Nanobody variants against a PilZ domain-containing protein

The target is a PilZ domain-containing protein from Pseudidiomarina: MATKRLNIDTEEQLRRAYMPFIKQGALFVATDDPYKLGDELTLVVRLPEDTEDTLVKGTVVWLSPATASTSDLRGIGVQFRDDKSHLRNRIETKLGNFGESASPTATM

The starting nanobody, numbered sequentially along its chain: QVQLQESGGGSVQAGGSLRLSCVASGSISIINLMDWYRQAPGKQRELVAGIDSVGRTVYGDFVKGRFTISRDNAKNTVYLQMDSLKPEDTAVYYCAALVFGRSGTRQEYWGHGTQVTVSS

The two are predicted to dock like this:
């Protein structure tokens, strides 16, 4: 099974990569490597400000063609499969905290 | 193709309010992000506010509770309510959208911008 590393340095990069409209959640991975729909892989994900990697198995459910206007728009969408590390929840927590800390009067 | 059209810019005195609108039209499948950016002369473009497909919002640190973003999915429209405006808010405000198209594409679209001028 192929392995793909995805280092996400900032919450804004995470926000742009996260695909909440995909069932079970998905991450967009910028890559010029060849993939096809249905390919299975392991993502090794480093989230913003985390000191450790998170592994999740995924399935390619989205292909953005090489003709996309910039290199960060080309790649694949990888749907989480068997998310034992709870990566989806961790992403949504970071994105919720990011929005709250940037929001004017966020209250709990 | 997706087209973004901003409106609502203009001139206002400090302490005033403006409401910006951005309408997305064209061949739209899924708009993941609809965001407002601004750029003042000699400065880098910066995120003002953003909203994703599930309604999660973000704001730039300089906003300090003065602006509110909202989205009407039925109209493919995003709004930016700007209150307590300051002269340093003077900039061109751009609407941007990150769209996942029907052919599997992931594309970013930008509006032409609308000028906001805040005088002392």
């Amino acid at each position: 099974m192929a392995t793909k590393r995805l280092n996400i340095d900032t919450e804004e990069q995470l926000r742009r990569a996260y695909m909440p409209f995909i069932k079970q959640g998905a991450l967009f991975v910028a890559t010029d490597d060849p993939y096809k729909l249905g390919d299975e892989l392991t993502l090794v994900v480093r989230l913003p400000e985390d000191t450790e990697d998170t592994l999740v198995k995924g399935t390619v459910v989205w292909l953005s063609p090489a003709t996309a206007s910039t290199s960060d728009l080309r790649g694949i969408g990888v749907q989480f499969r068997d998310d034992k590390s709870h990566l989806r929840n961790r992403i949504e927590t970071k994105l919720g905290n990011f929005g709250e800390s940037a929001s004017p009067t966020a209250t709990m | 193709q997706v087209q973004l059209q901003e409106s609502g810019g203009g001139s206002v005195q400090a302490g005033g309010s403006l409401r910006l609108s951005c309408v997305a039209s064209g061949s739209i499948s899924i708009i993941n992000l609809m965001d407002w950016y601004r750029q003042a002369p000699g400065k880098q473009r910066e995120l003002v506010a953003g909203i994703d497909s599930v309604g999660r919002t973000v704001y730039g640190d300089f906003v300090k509770g003065r602006f509110t973003i909202s989205r009407d999915n039925a109209k493919n429209t995003v709004y930016l309510q700007m209150d307590s405006l300051k002269p340093e808010d003077t900039a061109v405000y751009y609407c941007a959208a990150l769209v996942f198209g029907r052919s599997g594409t992931r594309q970013e679209y930008w509006g032409h911008g609308t000028q906001v001028t805040v005088s002392s």

All structures and binding changes here are computed predictions, not experimental observations.

1. What does V58E+G104V do to the starting nanobody, the first working design? It is predicted to be severely damaging, leaving no reliable binding pose. In CDR2, Val58 rests against the target's Arg15, Phe98 and Gly99, while the backbone of CDR3's Gly104 hydrogen-bonds to target Trp62. A charge beside phenylalanine or a branched residue in a tight loop could be responsible.

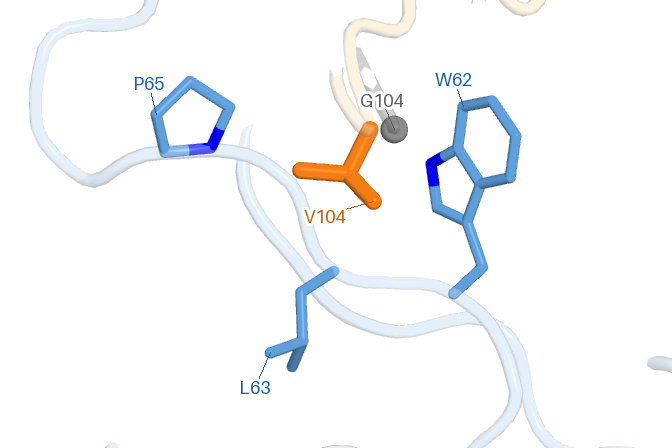
G104V near target Trp62, Leu63 and Pro65, with the old side chain gray, the new one orange and target residues blue. Throughout, dashed lines are the polar contacts of just the one model drawn; the discussion ignores those that don't recur across predictions.

2. How does R56A+R106L fare? The predicted damage is heavy, and the model cannot place the nanobody convincingly. CDR2's Arg56 lies against target Leu95. CDR3's Arg106 hydrogen-bonds to the target backbone at Arg16 and Asp72 and packs against Phe28 and Leu73. Leucine cannot make those side-chain bonds, a plausible but unisolated cause.

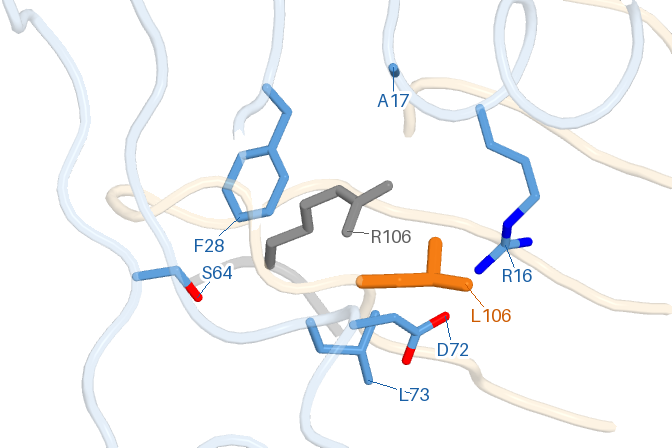
R106L overlaid on the earlier pose, near target Arg16, Phe28, Asp72 and Leu73.

3. What about G104N alone? It is predicted to be tolerated, with no real change, and is not kept. Asparagine retains the backbone bond to target Trp62 and adds packing against it, perhaps offset by lost contacts from Val58 to target Gly99 and Arg106 to target Ser64.

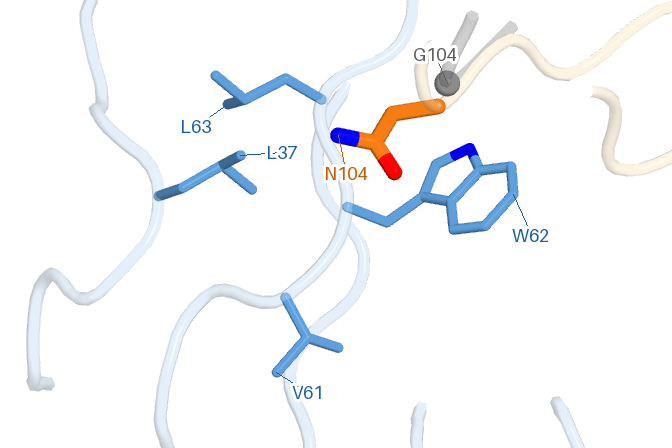
G104N near target Val61, Trp62 and Leu63.

4. What follows from D35H+G101N? This variant is predicted to be very damaging, with no dependable pose. CDR1's Asp35 forms a salt bridge with target Arg15, despite sitting near the like-charged Glu12, and histidine gives up that pairing. CDR3's Gly101 only grazes target Trp62, but its flexibility may also matter.

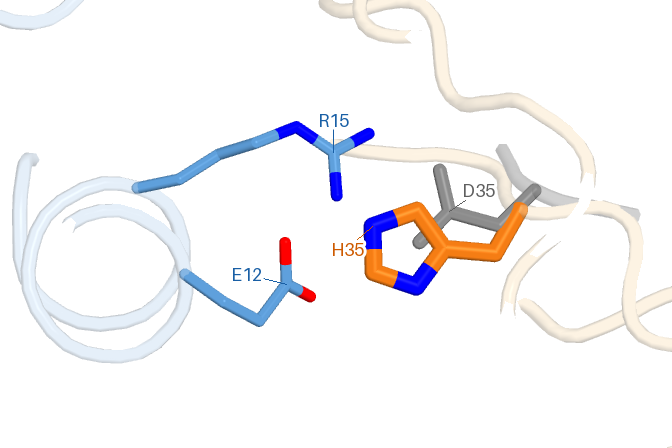
D35H overlaid on the earlier pose, near target Glu12 and Arg15.

5. How does CDR2 respond to G50Y+D52E? The pair is predicted to be strongly damaging, and the binding arrangement becomes uncertain. Gly50 just brushes target Arg15, as Asp52 does target Pro20. Both replacements are larger, so crowding is a possible explanation.

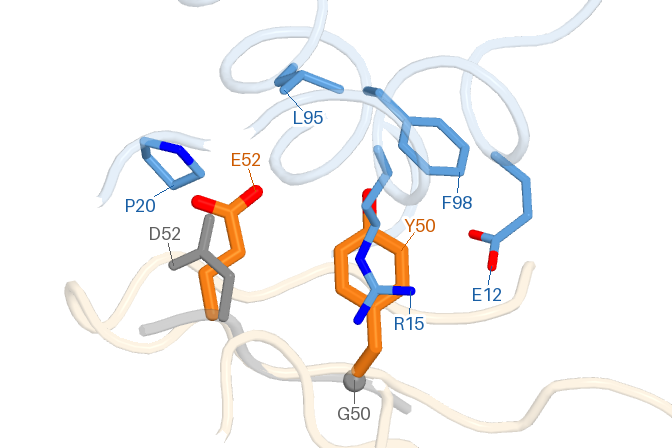
G50Y+D52E overlaid on the earlier pose, near target Arg15, Pro20 and Phe98.

6. What does I30D+Y59V change? It is predicted to be damaging. CDR1's Ile30 packs against target Phe21, a hydrophobic contact that aspartate does not keep. CDR2's Tyr59 leans on target Ser103, whereas valine only skims target Ser101. The nanobody shifts, gaining some CDR3 contacts but losing the bond from Asn32 to target Tyr18.

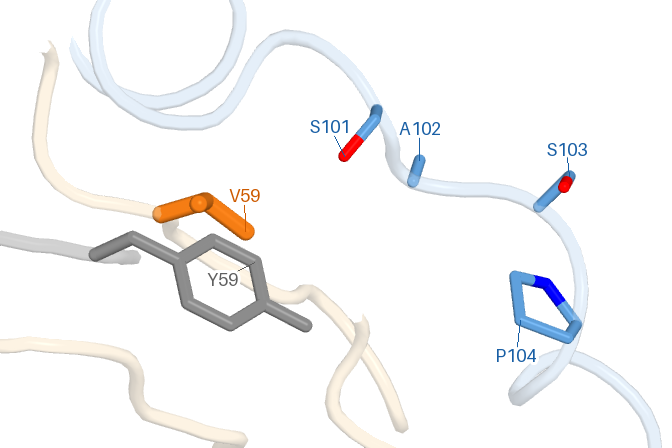
Y59V near target Ser101, Ala102, Ser103 and Pro104.

7. What happens with I30E+E108G? Severe damage is predicted, and no credible pose emerges. Again an acid replaces the isoleucine facing target Phe21, while glycine removes the salt bridge from CDR3's Glu108 to target Arg16. Either loss could contribute.

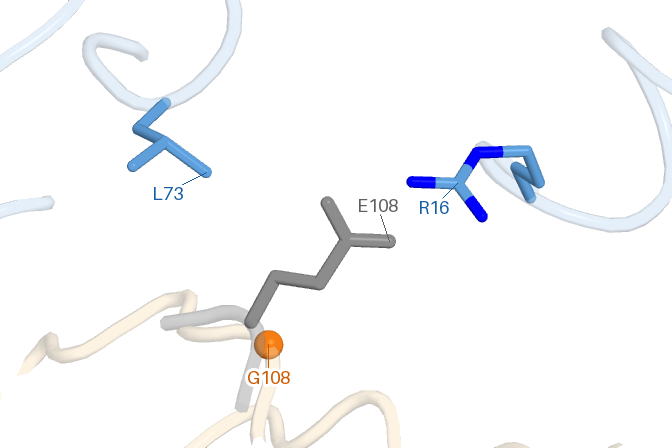
E108G near target Arg16 and Leu73.

8. What is the effect of R102P in CDR3? It is predicted to be advantageous, and becomes the working design. Neither arginine nor proline makes lasting contact with the target, so proline may act by constraining the loop. The pose moves, bringing Arg56 against target Asn97 and Val58 away from target Phe98 and Gly99.

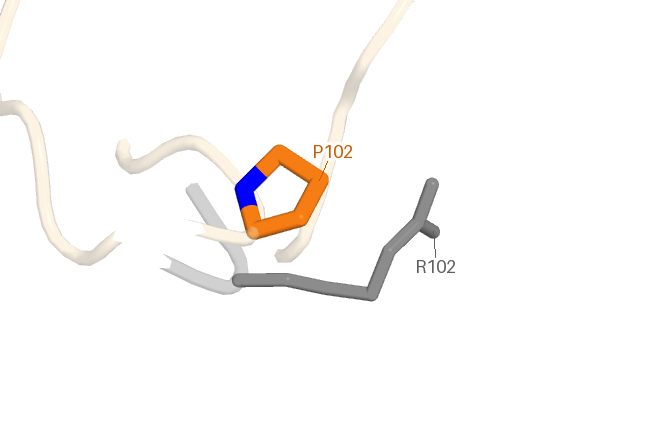
R102P, with no target residue close enough to be drawn.

9. Where does F100Y+R106E lead? It is predicted to be highly damaging, with no trustworthy placement. CDR3's Phe100 nestles against the target's Met19, Phe21 and Trp62, where tyrosine adds a polar hydroxyl. Glutamate at 106 cannot donate arginine's hydrogen bonds to the target backbone, which may outweigh any attraction to target Arg16.

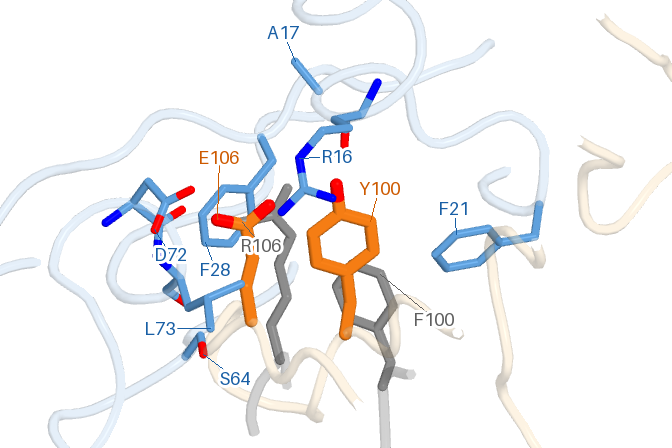
F100Y+R106E overlaid on the earlier pose, near target Arg16, Phe21, Phe28 and Asp72.

10. How does D52N+G104N compare? The model predicts it to be advantageous, and both mutations join the working design. Neutral Asn52 packs against target Pro20, which aspartate only grazed. Asn104 trades the bond to target Trp62 for packing there and a bond to the backbone of target Leu63. As the pose shifts, Val58 regains target Phe98 and Arg56 leaves target Leu95 and Asn97. G104N alone made little difference earlier, hinting that Asn52 or the combination matters.

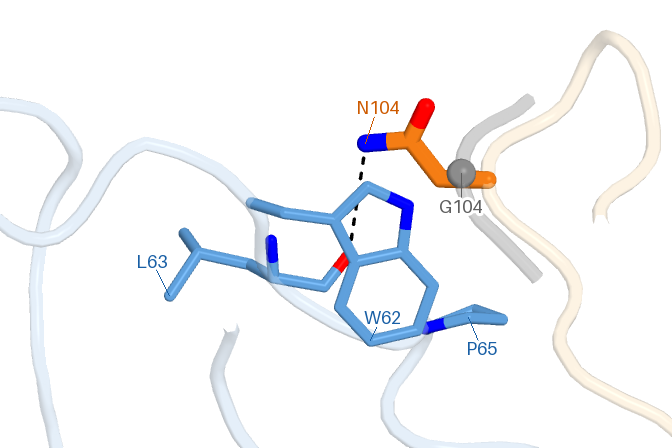
G104N near target Trp62, Leu63 and Pro65.

11. What comes of F100H+R106Y? It is predicted to be badly damaging, and the pose is no longer well defined. Histidine offers the target's Met19, Phe21 and Trp62 a smaller, more polar ring. Tyrosine replaces an arginine that now bonds to the backbone of target Arg16 and packs against Phe28 and Trp62. Their effects cannot be separated.

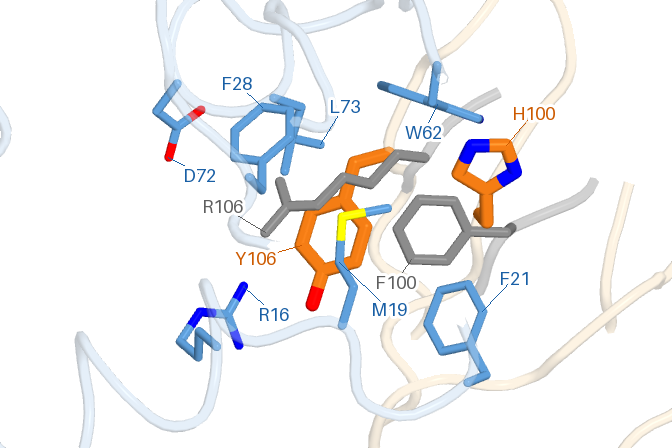
F100H+R106Y overlaid on the earlier pose, near target Arg16, Phe21, Phe28 and Trp62.

12. What does S53A+R56K do in CDR2? It is predicted to be tolerated, leaving matters about even, and is not adopted. Alanine packs against target Phe21, which serine only brushed. Arg56 by now forms a salt bridge with target Glu92, but lysine finds no stable partner. Gain and loss may cancel.

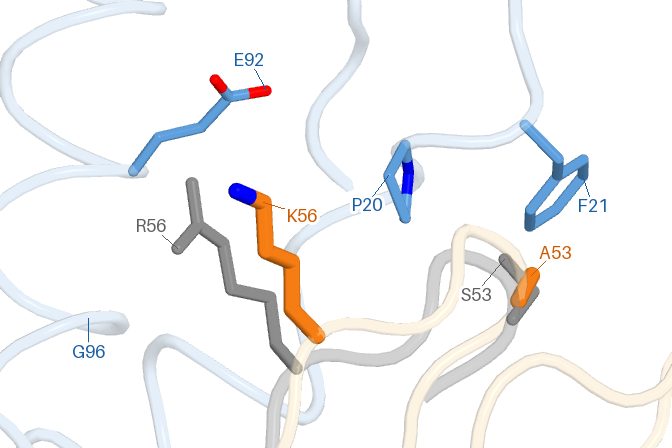
S53A+R56K near target Pro20, Phe21 and Glu92.

13. And N32L+F100M? This pair is predicted to be seriously damaging. In CDR1, leucine keeps Asn32's packing against target Phe21 but cannot hydrogen-bond to the backbone of target Tyr18. Methionine at 100 retains target Trp62 but loses Met19 and Phe21, suggesting that a flexible chain substitutes poorly for the ring.

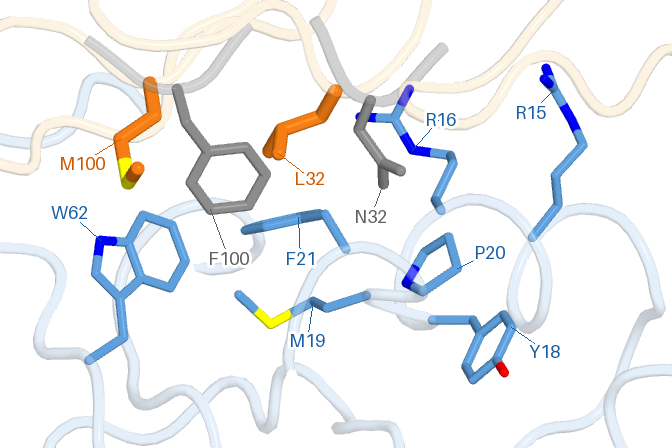
N32L+F100M near target Tyr18, Met19, Phe21 and Trp62.

14. How does CDR3 take T105G+E108D? The variant is predicted to be advantageous and is carried forward as the working design. Like threonine, Gly105 only skims the target around Trp62 and Pro65, and the shorter Asp108 keeps the salt bridge to target Arg16. The backbone of the nanobody's Ser103 gains hydrogen bonds to target Thr67 and Ala68, while Asn104 releases target Trp62 and Leu63. Glycine may let the loop resettle, though neither mutation is tested alone.

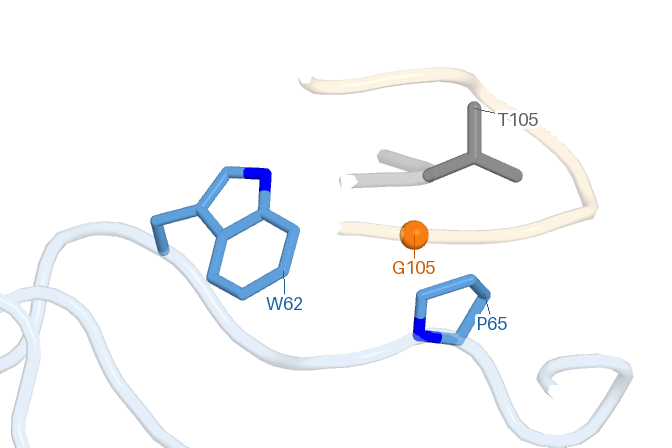
T105G near target Trp62 and Pro65.

15. What does F100K do by itself? It is predicted to be severely damaging, leaving no convincing pose. A charged, flexible chain replaces the ring against the target's Met19, Phe21 and Trp62. This single mutation is the clearest evidence that the patch favors a hydrophobic partner.

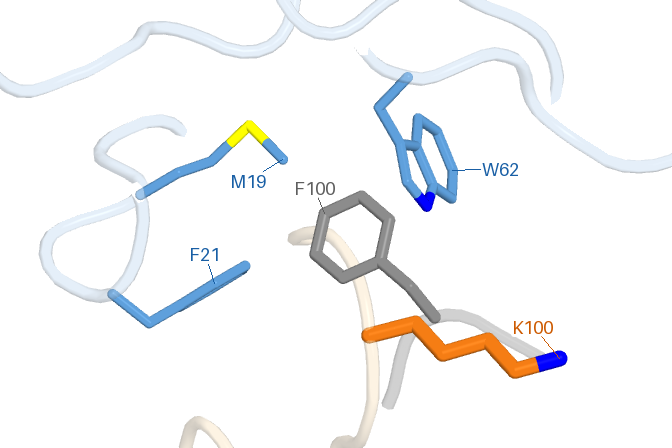
F100K near target Met19, Phe21 and Trp62.

16. What results from N32Y+G105S? It is predicted to be very damaging. Tyr32 actually touches more than asparagine does, bonding to the target backbone at Arg15, Arg16 and Tyr18 and packing along Tyr18 to Phe21. Ser105 settles against target Pro65. However, the nanobody's Ser103 loses its bond to target Thr67, Ser53 leaves target Phe21, and Leu98 leaves target Arg16. The added contacts may come at the expense of the surrounding fit.

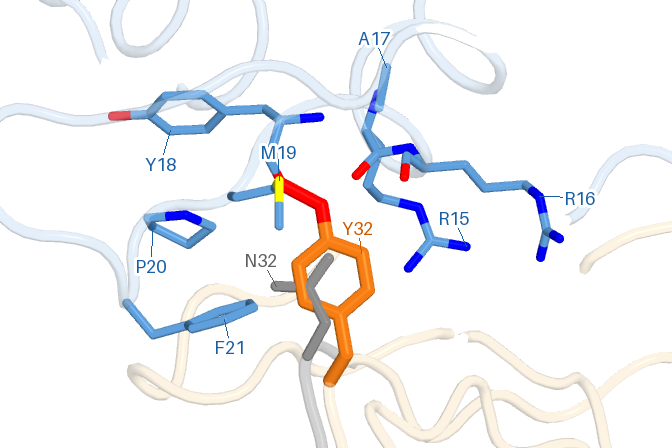
N32Y near target Arg15, Arg16, Tyr18 and Phe21.

17. How does I30L+N52H perform? Heavy damage is predicted. Leucine, although hydrophobic, loses Ile30's contact with target Phe21, so shape may matter here. His52 stays against target Pro20 and adds a bond to the backbone of target Arg15, but the nanobody's Ser103 loses its bond to target Ala68.

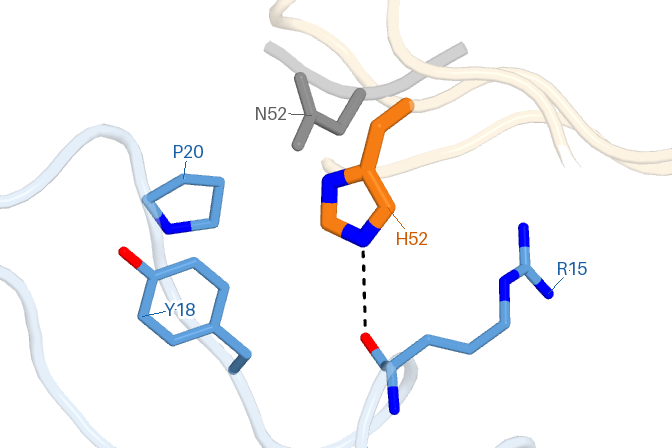
N52H near target Arg15, Tyr18 and Pro20.

18. What about I51E+N104W? This variant is predicted to be damaging. CDR2's position 51 only grazes target Arg15 with either side chain, and tryptophan merely brushes target Pro65, where Asn104 also skimmed Ala68 and Asp72. The bond from the nanobody's Ser103 to target Ala68 disappears, but the contacts otherwise explain little.

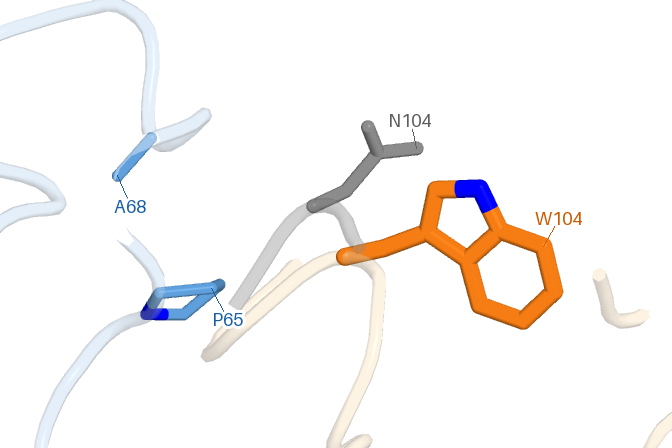
N104W near target Pro65 and Ala68.

19. What does I51V+F100S bring? It is predicted to be strongly damaging. Valine remains at the edge of target Arg15, while small, polar Ser100 keeps target Phe21 but loses Met19 and Trp62. The pose shifts, and the nanobody's Ser103 loses its bonds to target Thr67 and Ala68. The missing ring is the likelier cause, given F100K.

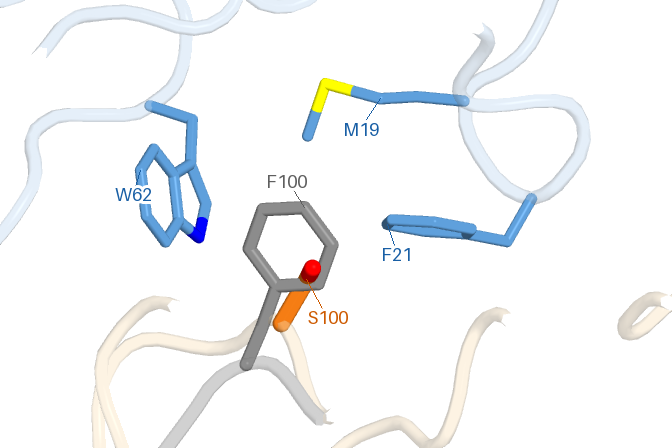
F100S near target Met19, Phe21 and Trp62.

The best design overall is variant 14, carrying D52N+R102P+G104N+T105G+E108D. It is predicted to be far better than the start, with a confidently modelled interface: QVQLQESGGGSVQAGGSLRLSCVASGSISIINLMDWYRQAPGKQRELVAGINSVGRTVYGDFVKGRFTISRDNAKNTVYLQMDSLKPEDTAVYYCAALVFGPSNGRQDYWGHGTQVTVSS

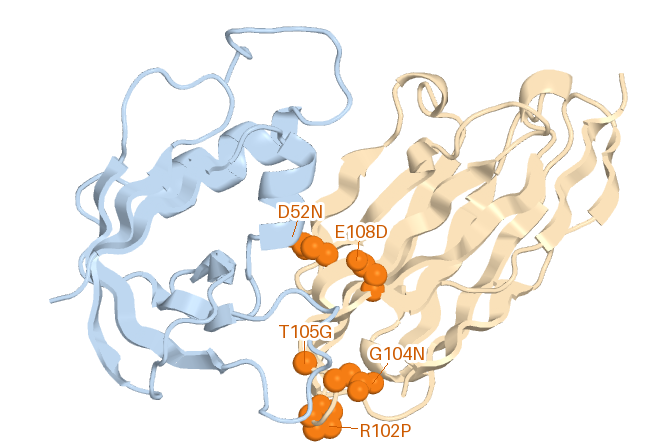
The final complex, with the target pale blue, the nanobody pale orange and side chains that differ from the start as orange spheres.

The predictions favor a binder that covers the target's Met19, Phe21 and Trp62 with phenylalanine at 100. Around that patch, Ile30 and Ser53 meet target Phe21, Asn32 bonds to the backbone of target Tyr18, and Asn52 and Val54 rest against target Pro20. The target's Arg15 and Arg16 are matched by acids at 35 and 108, with nonpolar packing from Leu33, Val58 and Leu98. Arginine at 106 bonds to the backbone of target Arg16 and packs against Phe28, while Arg56 pairs with target Glu92. In CDR3, the favored loop has Pro102 and Gly105 and presents the backbone of Ser103 to target Thr67 and Ala68.

The predictions argue against replacing Phe100 and, less certainly because those mutations come in pairs, against changing Ile30, Asn32 or Arg106, removing either acid, or adding bulk at 50, 52 or 104. Extra contacts at one position do not by themselves improve predicted binding.